Researcher: The target is an OmpR/PhoB-type domain-containing protein from the Alteromonas/Salinimonas group: MSMHPTSLKYDHTTRTVSNGQGASRVLSPQCAHLLELFLTQENHIVTRKQMREVIWRHNIVSEDMINHLICRLRKELKTLPGETCWQIEAIPKVGYRMLLTEQEKHDIKYWLHRCGSWFSGSE

The starting nanobody, numbered sequentially, is: EVQLVESGGGLVQPGRSLTLSCAASVFTIRLYTMGWYRQAPGKQRELVAAIIYSMTNYADSVKGRFTISRDNAKNSIYLQMNSLRPEDTALYYCAARSLYSDSEYWGQGTQVTVSS

Predicted starting complex, target first:
């Protein structure tokens, strides 16, 4: 049982997700692009406008196309066995938010602190 | 396989400015904490500036003089160095650490020499 697989990991060079428990999956290109869009947002919120502009690169994209892509990403991520370490929730009239259960992300200060020893060099 | 390439180093007089560039290949910098380090002869390597999302961090010795920036379209980061001093002389490295995997990359460095 993988109780704290800890986090969803993602290697964008191979489009591979893993849960830190030995399981991994290569995402389809469009799903990888959507996941990357979530992960590059500081708050992991992606608006419908952003999805149209970044993934399809135009604004003539139906709500059904957007919802279908979200559904596909959920489906591909669900192929990872064990306890789910992610959630994608709809935000009415805005878009979607991705939640990563291992990461109790507090704010940008959390990321600087987590990386600080690597980036804080000697003074 | 070279993943980070620094450029823009050179010899400059004290008080002048210089811009360093670092271009990433094989990965997108948007998924990384990016930074500049420097190492002078006989000294330990030290952090100069770092950027993650919208936040920046600077060594005390360069605050107010150096500015790190990021251009996601060019997949590059920059270090604007103003009011350069002889003690800024060093080999400057670009570095990247993934936010969501264990990947870490270092460039080969670009030399900055500040002397009259």

Modeller: Every structure and binding effect here is computed, not measured.

Researcher: The first candidate combines Phe27Ser and Leu31Arg in the binder's CDR1. Both original residues touch target His12, and Leu31 also meets Leu39 and Thr40. Does the pair tighten or loosen the complex?

Modeller: It loosens the modelled complex greatly, leaving no reliable pose. Losing hydrophobic contact may be responsible, but neither swap can be blamed alone. The start remains the working design.

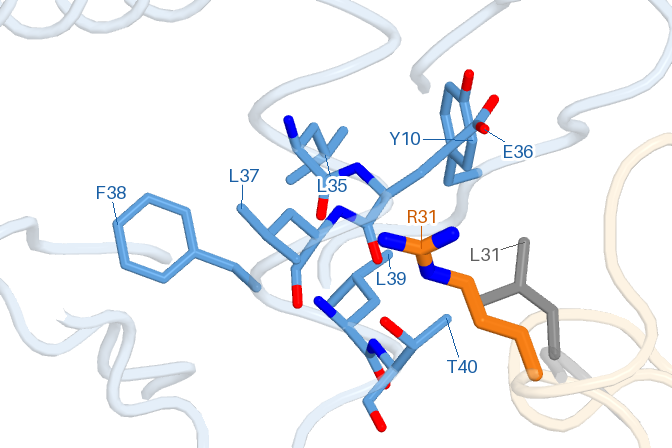
Leu31Arg overlaid on the earlier pose, with the old side chain gray, the new one orange and target residues, including Leu39 and Thr40, blue. Only one of the repeated predictions is pictured each time, with dashes for its possible hydrogen bonds; a bond that most other predictions lack is treated as absent in the text.

Researcher: In CDR3, Arg97 rests against target Trp118. Does Arg97Glu enhance binding?

Modeller: Yes, predicted binding improves, and the swap is kept. The pose shifts: Glu97 touches target Trp111 and Trp118 and forms a salt bridge with Arg114, while the neighbouring binder backbone gains hydrogen bonds to target Lys105 and His106. Removing a positive charge near Arg114 may help the loop settle.

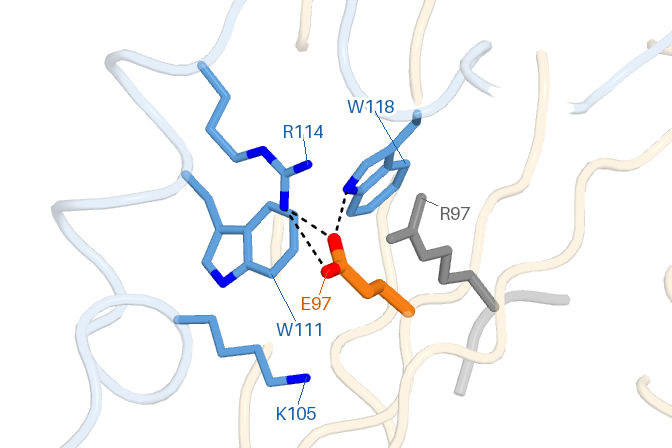
Arg97Glu with target Trp111, Arg114 and Trp118.

Researcher: Next door, Ser98 bonds through its backbone to target Lys105. What does Ser98Asn do to affinity?

Modeller: It lowers predicted affinity. The bond survives, but contacts elsewhere rearrange, with binder Ala95 leaving target Trp118. The larger side chain may fit this loop less well.

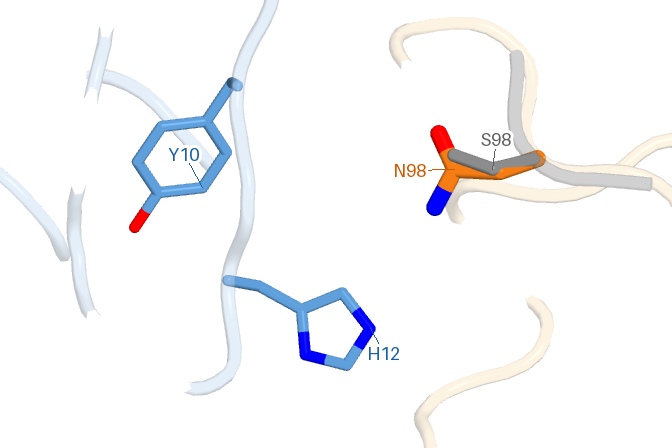
Ser98Asn with target Tyr10 and His12.

Researcher: Ser101 in CDR3 also makes a backbone hydrogen bond to target Lys105. What consequence does Ser101Met have?

Modeller: Predicted binding becomes much weaker, with no dependable placement. There may be too little room for methionine.

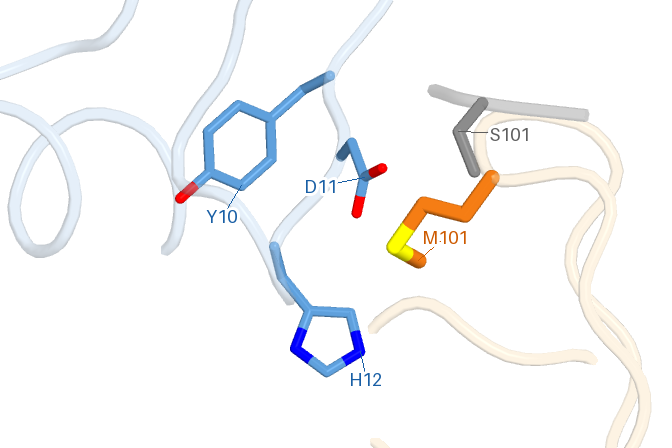
Ser101Met with target Tyr10, Asp11 and His12.

Researcher: Met55 in CDR2 lies against target Ile108. Does Met55Arg weaken or strengthen binding?

Modeller: It strengthens predicted binding and joins Glu97 in the working design. Arg55 forms a salt bridge with target Glu42 and a hydrogen bond to the His106 backbone. Its long, positively charged side chain seems suited to reaching both.

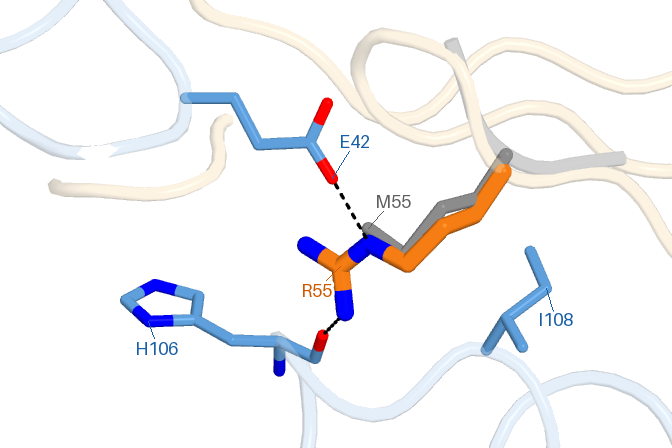
Met55Arg with target Glu42, His106 and Ile108.

Researcher: Does Arg55Tyr, replacing that link to target Glu42 and His106, tighten or loosen the complex?

Modeller: It loosens the computed complex sharply. Tyrosine hydrogen-bonds to Glu42 and touches Ile108, but that apparently cannot replace the charge pairing and the bond to His106.

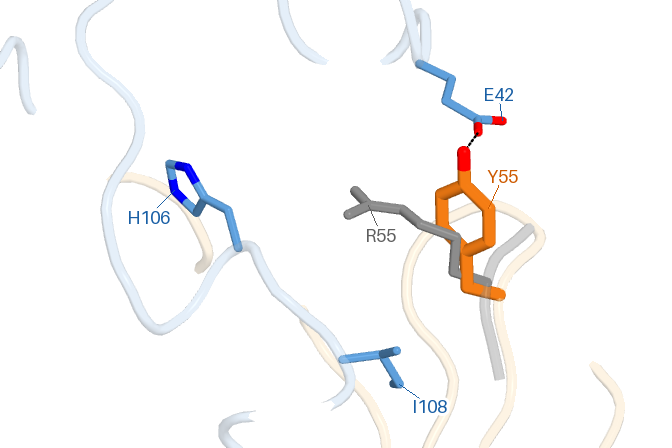
Arg55Tyr with target Glu42, His106 and Ile108.

Researcher: In CDR3, Glu97 contacts target Trp111, Arg114 and Trp118. Binder Tyr100 pairs backbones with target Tyr10, hydrogen-bonds to His44 and nestles against Leu39, Leu100 and His106. Does Glu97Asp with Tyr100Leu enhance binding?

Modeller: No, predicted binding falls steeply, and no trustworthy pose emerges. Aspartate has less reach, and leucine lacks the ring and hydroxyl; either change could be responsible.

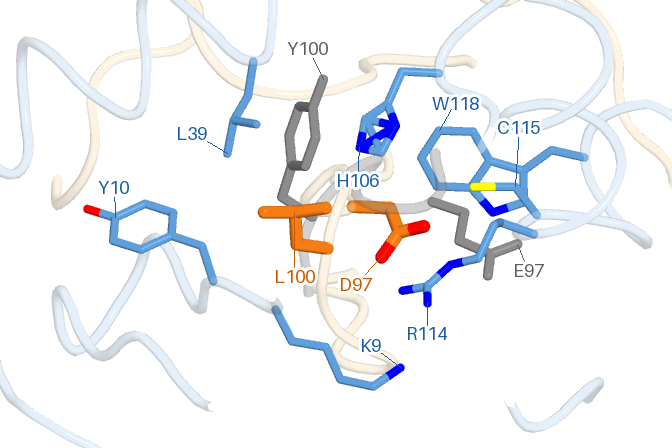
Glu97Asp and Tyr100Leu with target Tyr10, Leu39, Arg114 and Trp118.

Researcher: Tyr53 in CDR2 bonds to the target's Leu39 backbone and lies along Thr40, Gln41 and Glu42. What does Tyr53Asn do to affinity?

Modeller: It lowers predicted affinity greatly. Asparagine touches only Glu42, and binder Asp102 loses its salt bridge to target Lys9. Asparagine is probably too short to span the stretch tyrosine covers.

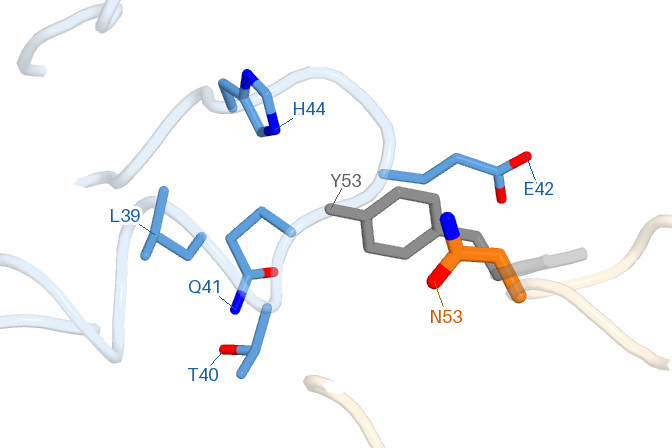
Tyr53Asn with target Leu39, Thr40, Gln41 and Glu42.

Researcher: What follows from Tyr100Thr alone, removing the binder's ring from among target Tyr10, Leu39, Leu100 and His106?

Modeller: Modelled binding becomes far weaker, and the pose is uncertain. Threonine has a hydroxyl, but likely can neither fill that space nor reach target His44.

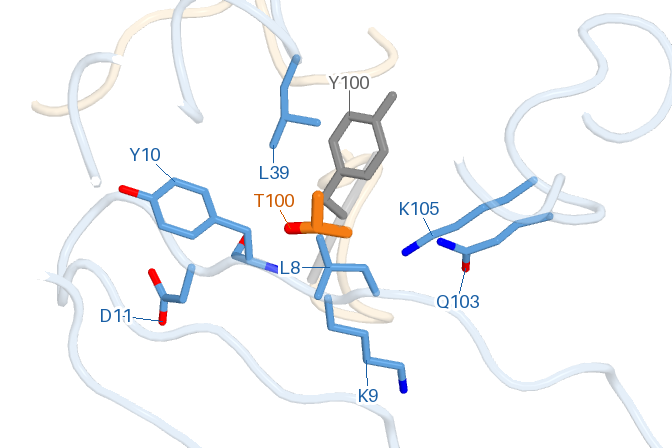
Tyr100Thr overlaid on the earlier pose, with target Tyr10 and Leu39.

Researcher: Ala50 in CDR2 only grazes target Ile108 and Trp111. Does Ala50Trp weaken or strengthen binding?

Modeller: It weakens predicted binding severely, with no convincing complex. The gap beside alanine is probably too small for an indole ring.

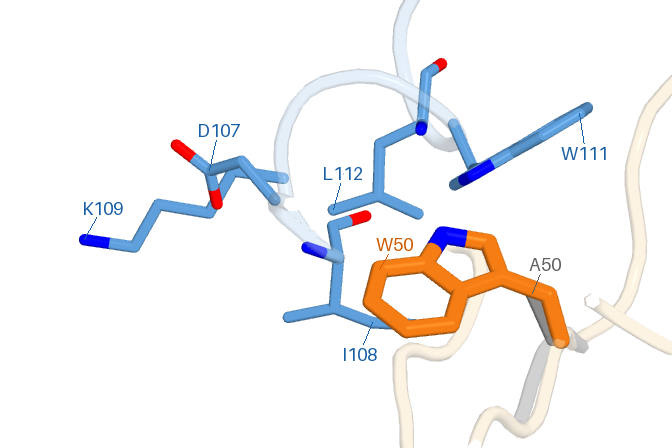
Ala50Trp overlaid on the earlier pose, with target Ile108 and Trp111.

Researcher: Asp102 in CDR3 forms a salt bridge with target Lys9. Does Asp102Gln tighten or loosen the complex?

Modeller: The modelled complex is much looser and has no clear geometry. Neutral glutamine cannot form that salt bridge, which suggests the charge matters.

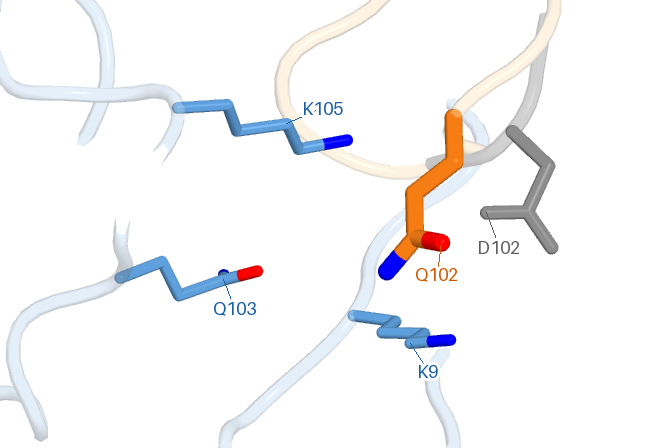
Asp102Gln overlaid on the earlier pose, with target Lys9, Gln103 and Lys105.

Researcher: Ile52 in CDR2 sits against target His106, Ile108 and Trp111. Does Ile52Tyr enhance binding?

Modeller: No, it greatly reduces predicted binding. Tyrosine keeps only Trp111, and binder Arg55 loses its bond to target His106. The larger ring may disturb the fit of its neighbours.

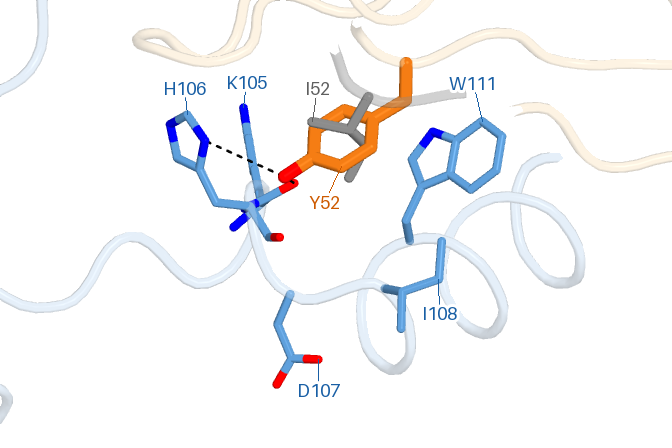
Ile52Tyr with target His106, Ile108 and Trp111.

Researcher: Binder Arg55 still links target Glu42 and His106. What does Arg55Leu do to affinity?

Modeller: Computed affinity drops a long way. Leucine touches target Ile108 but makes neither polar link. As with tyrosine, hydrophobic contact seems a poor substitute for the positive charge.

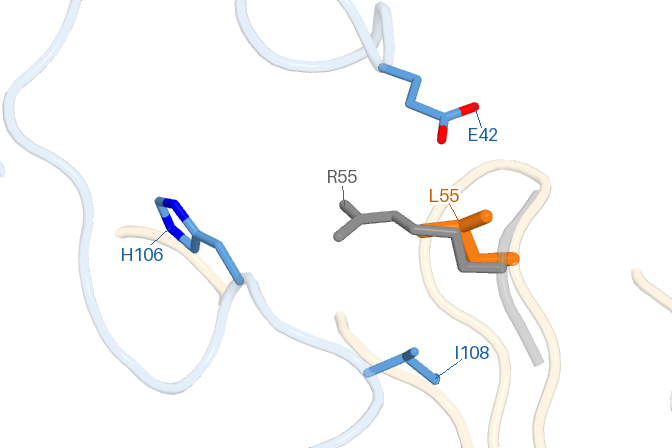
Arg55Leu with target Glu42, His106 and Ile108.

Researcher: What consequence does Tyr100Met have, given the tyrosine's bond to target His44 and its fit against Leu39 and Leu100?

Modeller: Predicted binding becomes much weaker, without a credible pose. Methionine is hydrophobic and flexible, so the site appears to need something more specific: tyrosine's ring, its hydroxyl or both.

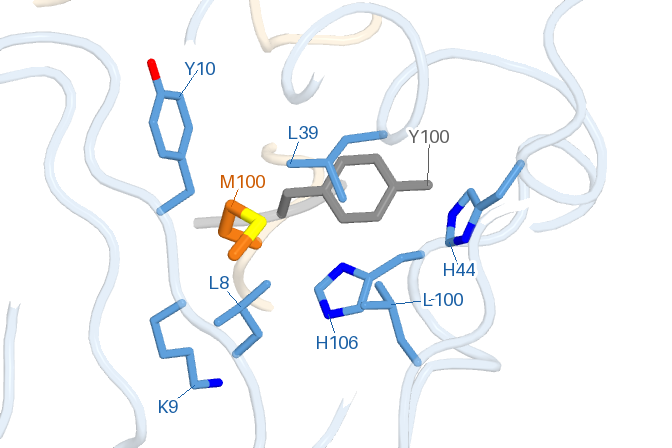
Tyr100Met with target Tyr10, Leu39, His44 and Leu100.

Researcher: Glu104 in CDR3 just brushes target Trp118. Does Glu104Met weaken or strengthen binding?

Modeller: It weakens modelled binding greatly and leaves the placement unresolved. That faint contact does not explain so large a loss.

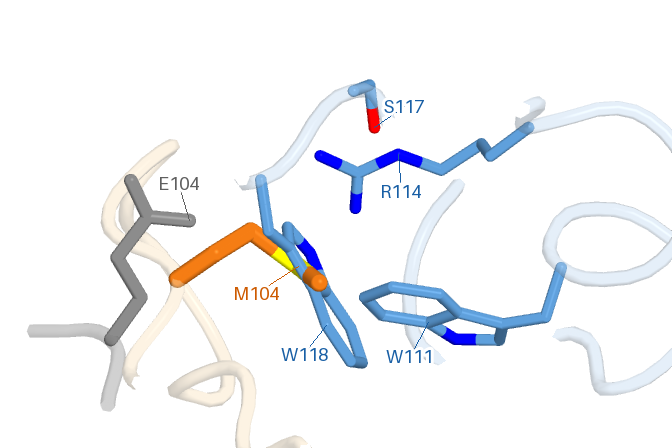
Glu104Met overlaid on the earlier pose, with target Arg114 and Trp118.

Researcher: Ser98Gly removes a CDR3 side chain where the backbone bonds to target Lys105. Does it tighten or loosen the complex?

Modeller: It tightens the modelled complex, so the working design now carries Arg55, Glu97 and Gly98. The backbone bond stays, though binder Thr33 loses a hydrogen bond to target Trp111. The contacts don't explain the gain, but with asparagine faring worse, small size or backbone freedom may help.

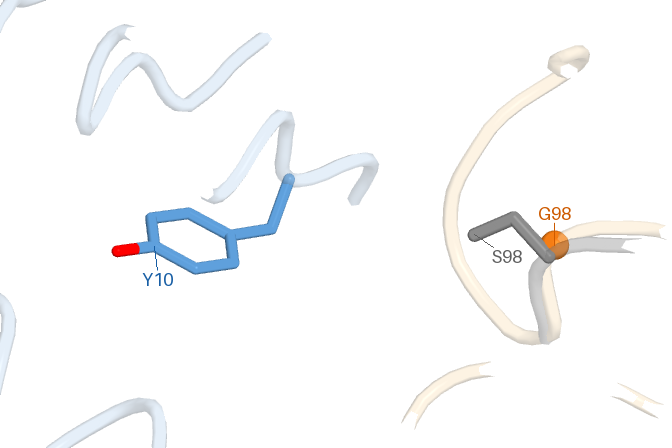
Ser98Gly with target Tyr10.

Researcher: Phe27 in CDR1 now scarcely reaches target His12. Does Phe27His enhance binding?

Modeller: No, predicted binding is about the same, so Phe27 stays. Histidine hydrogen-bonds to target His12 and Glu36, but binder Thr28 and Arg55 lose packing against His12 and Ile108, respectively. Gains and losses may cancel.

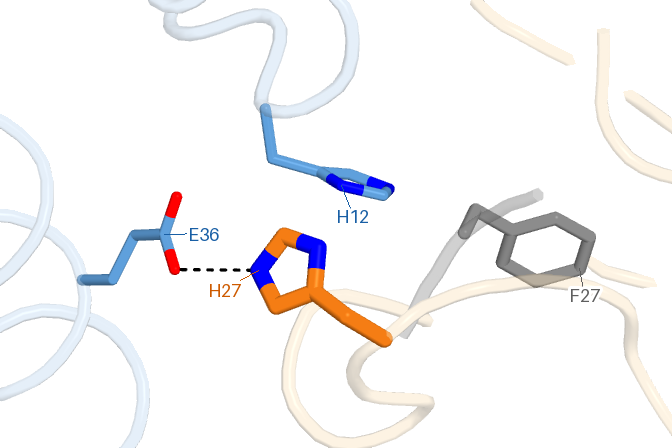
Phe27His with target His12 and Glu36, the old binder overlaid on the new pose.

Researcher: Thr28 in CDR1 touches target His12, while Glu97 in CDR3 lies against target Trp111 and Trp118, hydrogen-bonding to the latter. What do Thr28Asp and Glu97Phe together do to affinity?

Modeller: They raise predicted affinity, and both are kept. Asp28 makes a backbone hydrogen bond to His12, which binder Tyr32 now touches too. Phe97 rests on Trp111 but leaves Trp118. Aromatic packing may contribute, though neither swap can be credited separately.

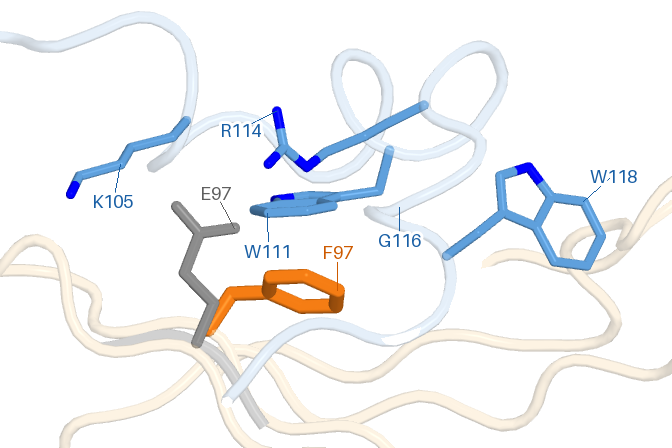
Glu97Phe with target Trp111, Arg114 and Trp118.

Researcher: Ile51 in CDR2 makes only glancing contact with target Ile108. What consequence does Ile51Trp have?

Modeller: Predicted binding becomes far weaker. Tryptophan finds no lasting target contact, the pose shifts, and binder Tyr53 loses its bond to the target's Leu39 backbone. The extra bulk may distort CDR2.

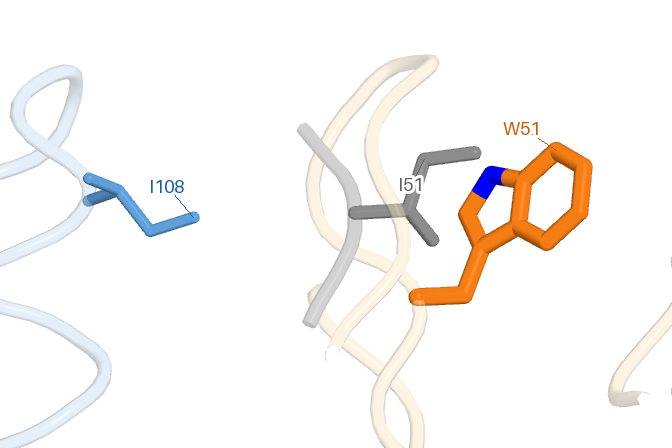
Ile51Trp with target Ile108.

Researcher: Which candidate is best overall?

Modeller: The one carrying Thr28Asp, Met55Arg, Arg97Phe and Ser98Gly relative to the start. It is predicted to bind far better, with a confidently modelled interface: EVQLVESGGGLVQPGRSLTLSCAASVFDIRLYTMGWYRQAPGKQRELVAAIIYSRTNYADSVKGRFTISRDNAKNSIYLQMNSLRPEDTALYYCAAFGLYSDSEYWGQGTQVTVSS

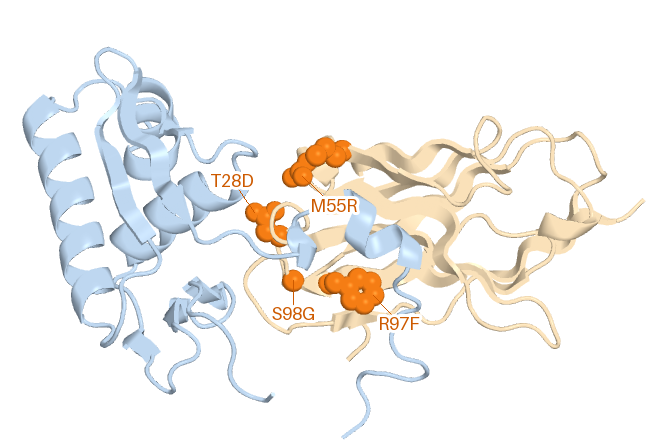
The whole final complex, with the target pale blue, the binder pale orange and side chains that differ from the start as orange spheres.

Researcher: What does this target want from a binder?

Modeller: In CDR3, the predictions favor tyrosine at 100, fitting against target Leu39, Leu100 and His106 and bonding to His44, and aspartate at 102 facing target Lys9. They favor small residues where the backbone meets target Lys105: glycine at 98 and serine at 101. At 97, glutamate does better than arginine, and phenylalanine against target Trp111 does better still when paired with Asp28 in CDR1, the loop that covers target His12.

In CDR2, they favor arginine at 55 for target Glu42, tyrosine at 53 along target Leu39 to Glu42, and isoleucine at 52 against target His106 and Ile108.

They argue against large aromatics at binder positions 50 to 52, against removing the charges at 55, 102 or 104, and against making 27 and 31 polar together. A residue that hardly touches the target is not necessarily free to change.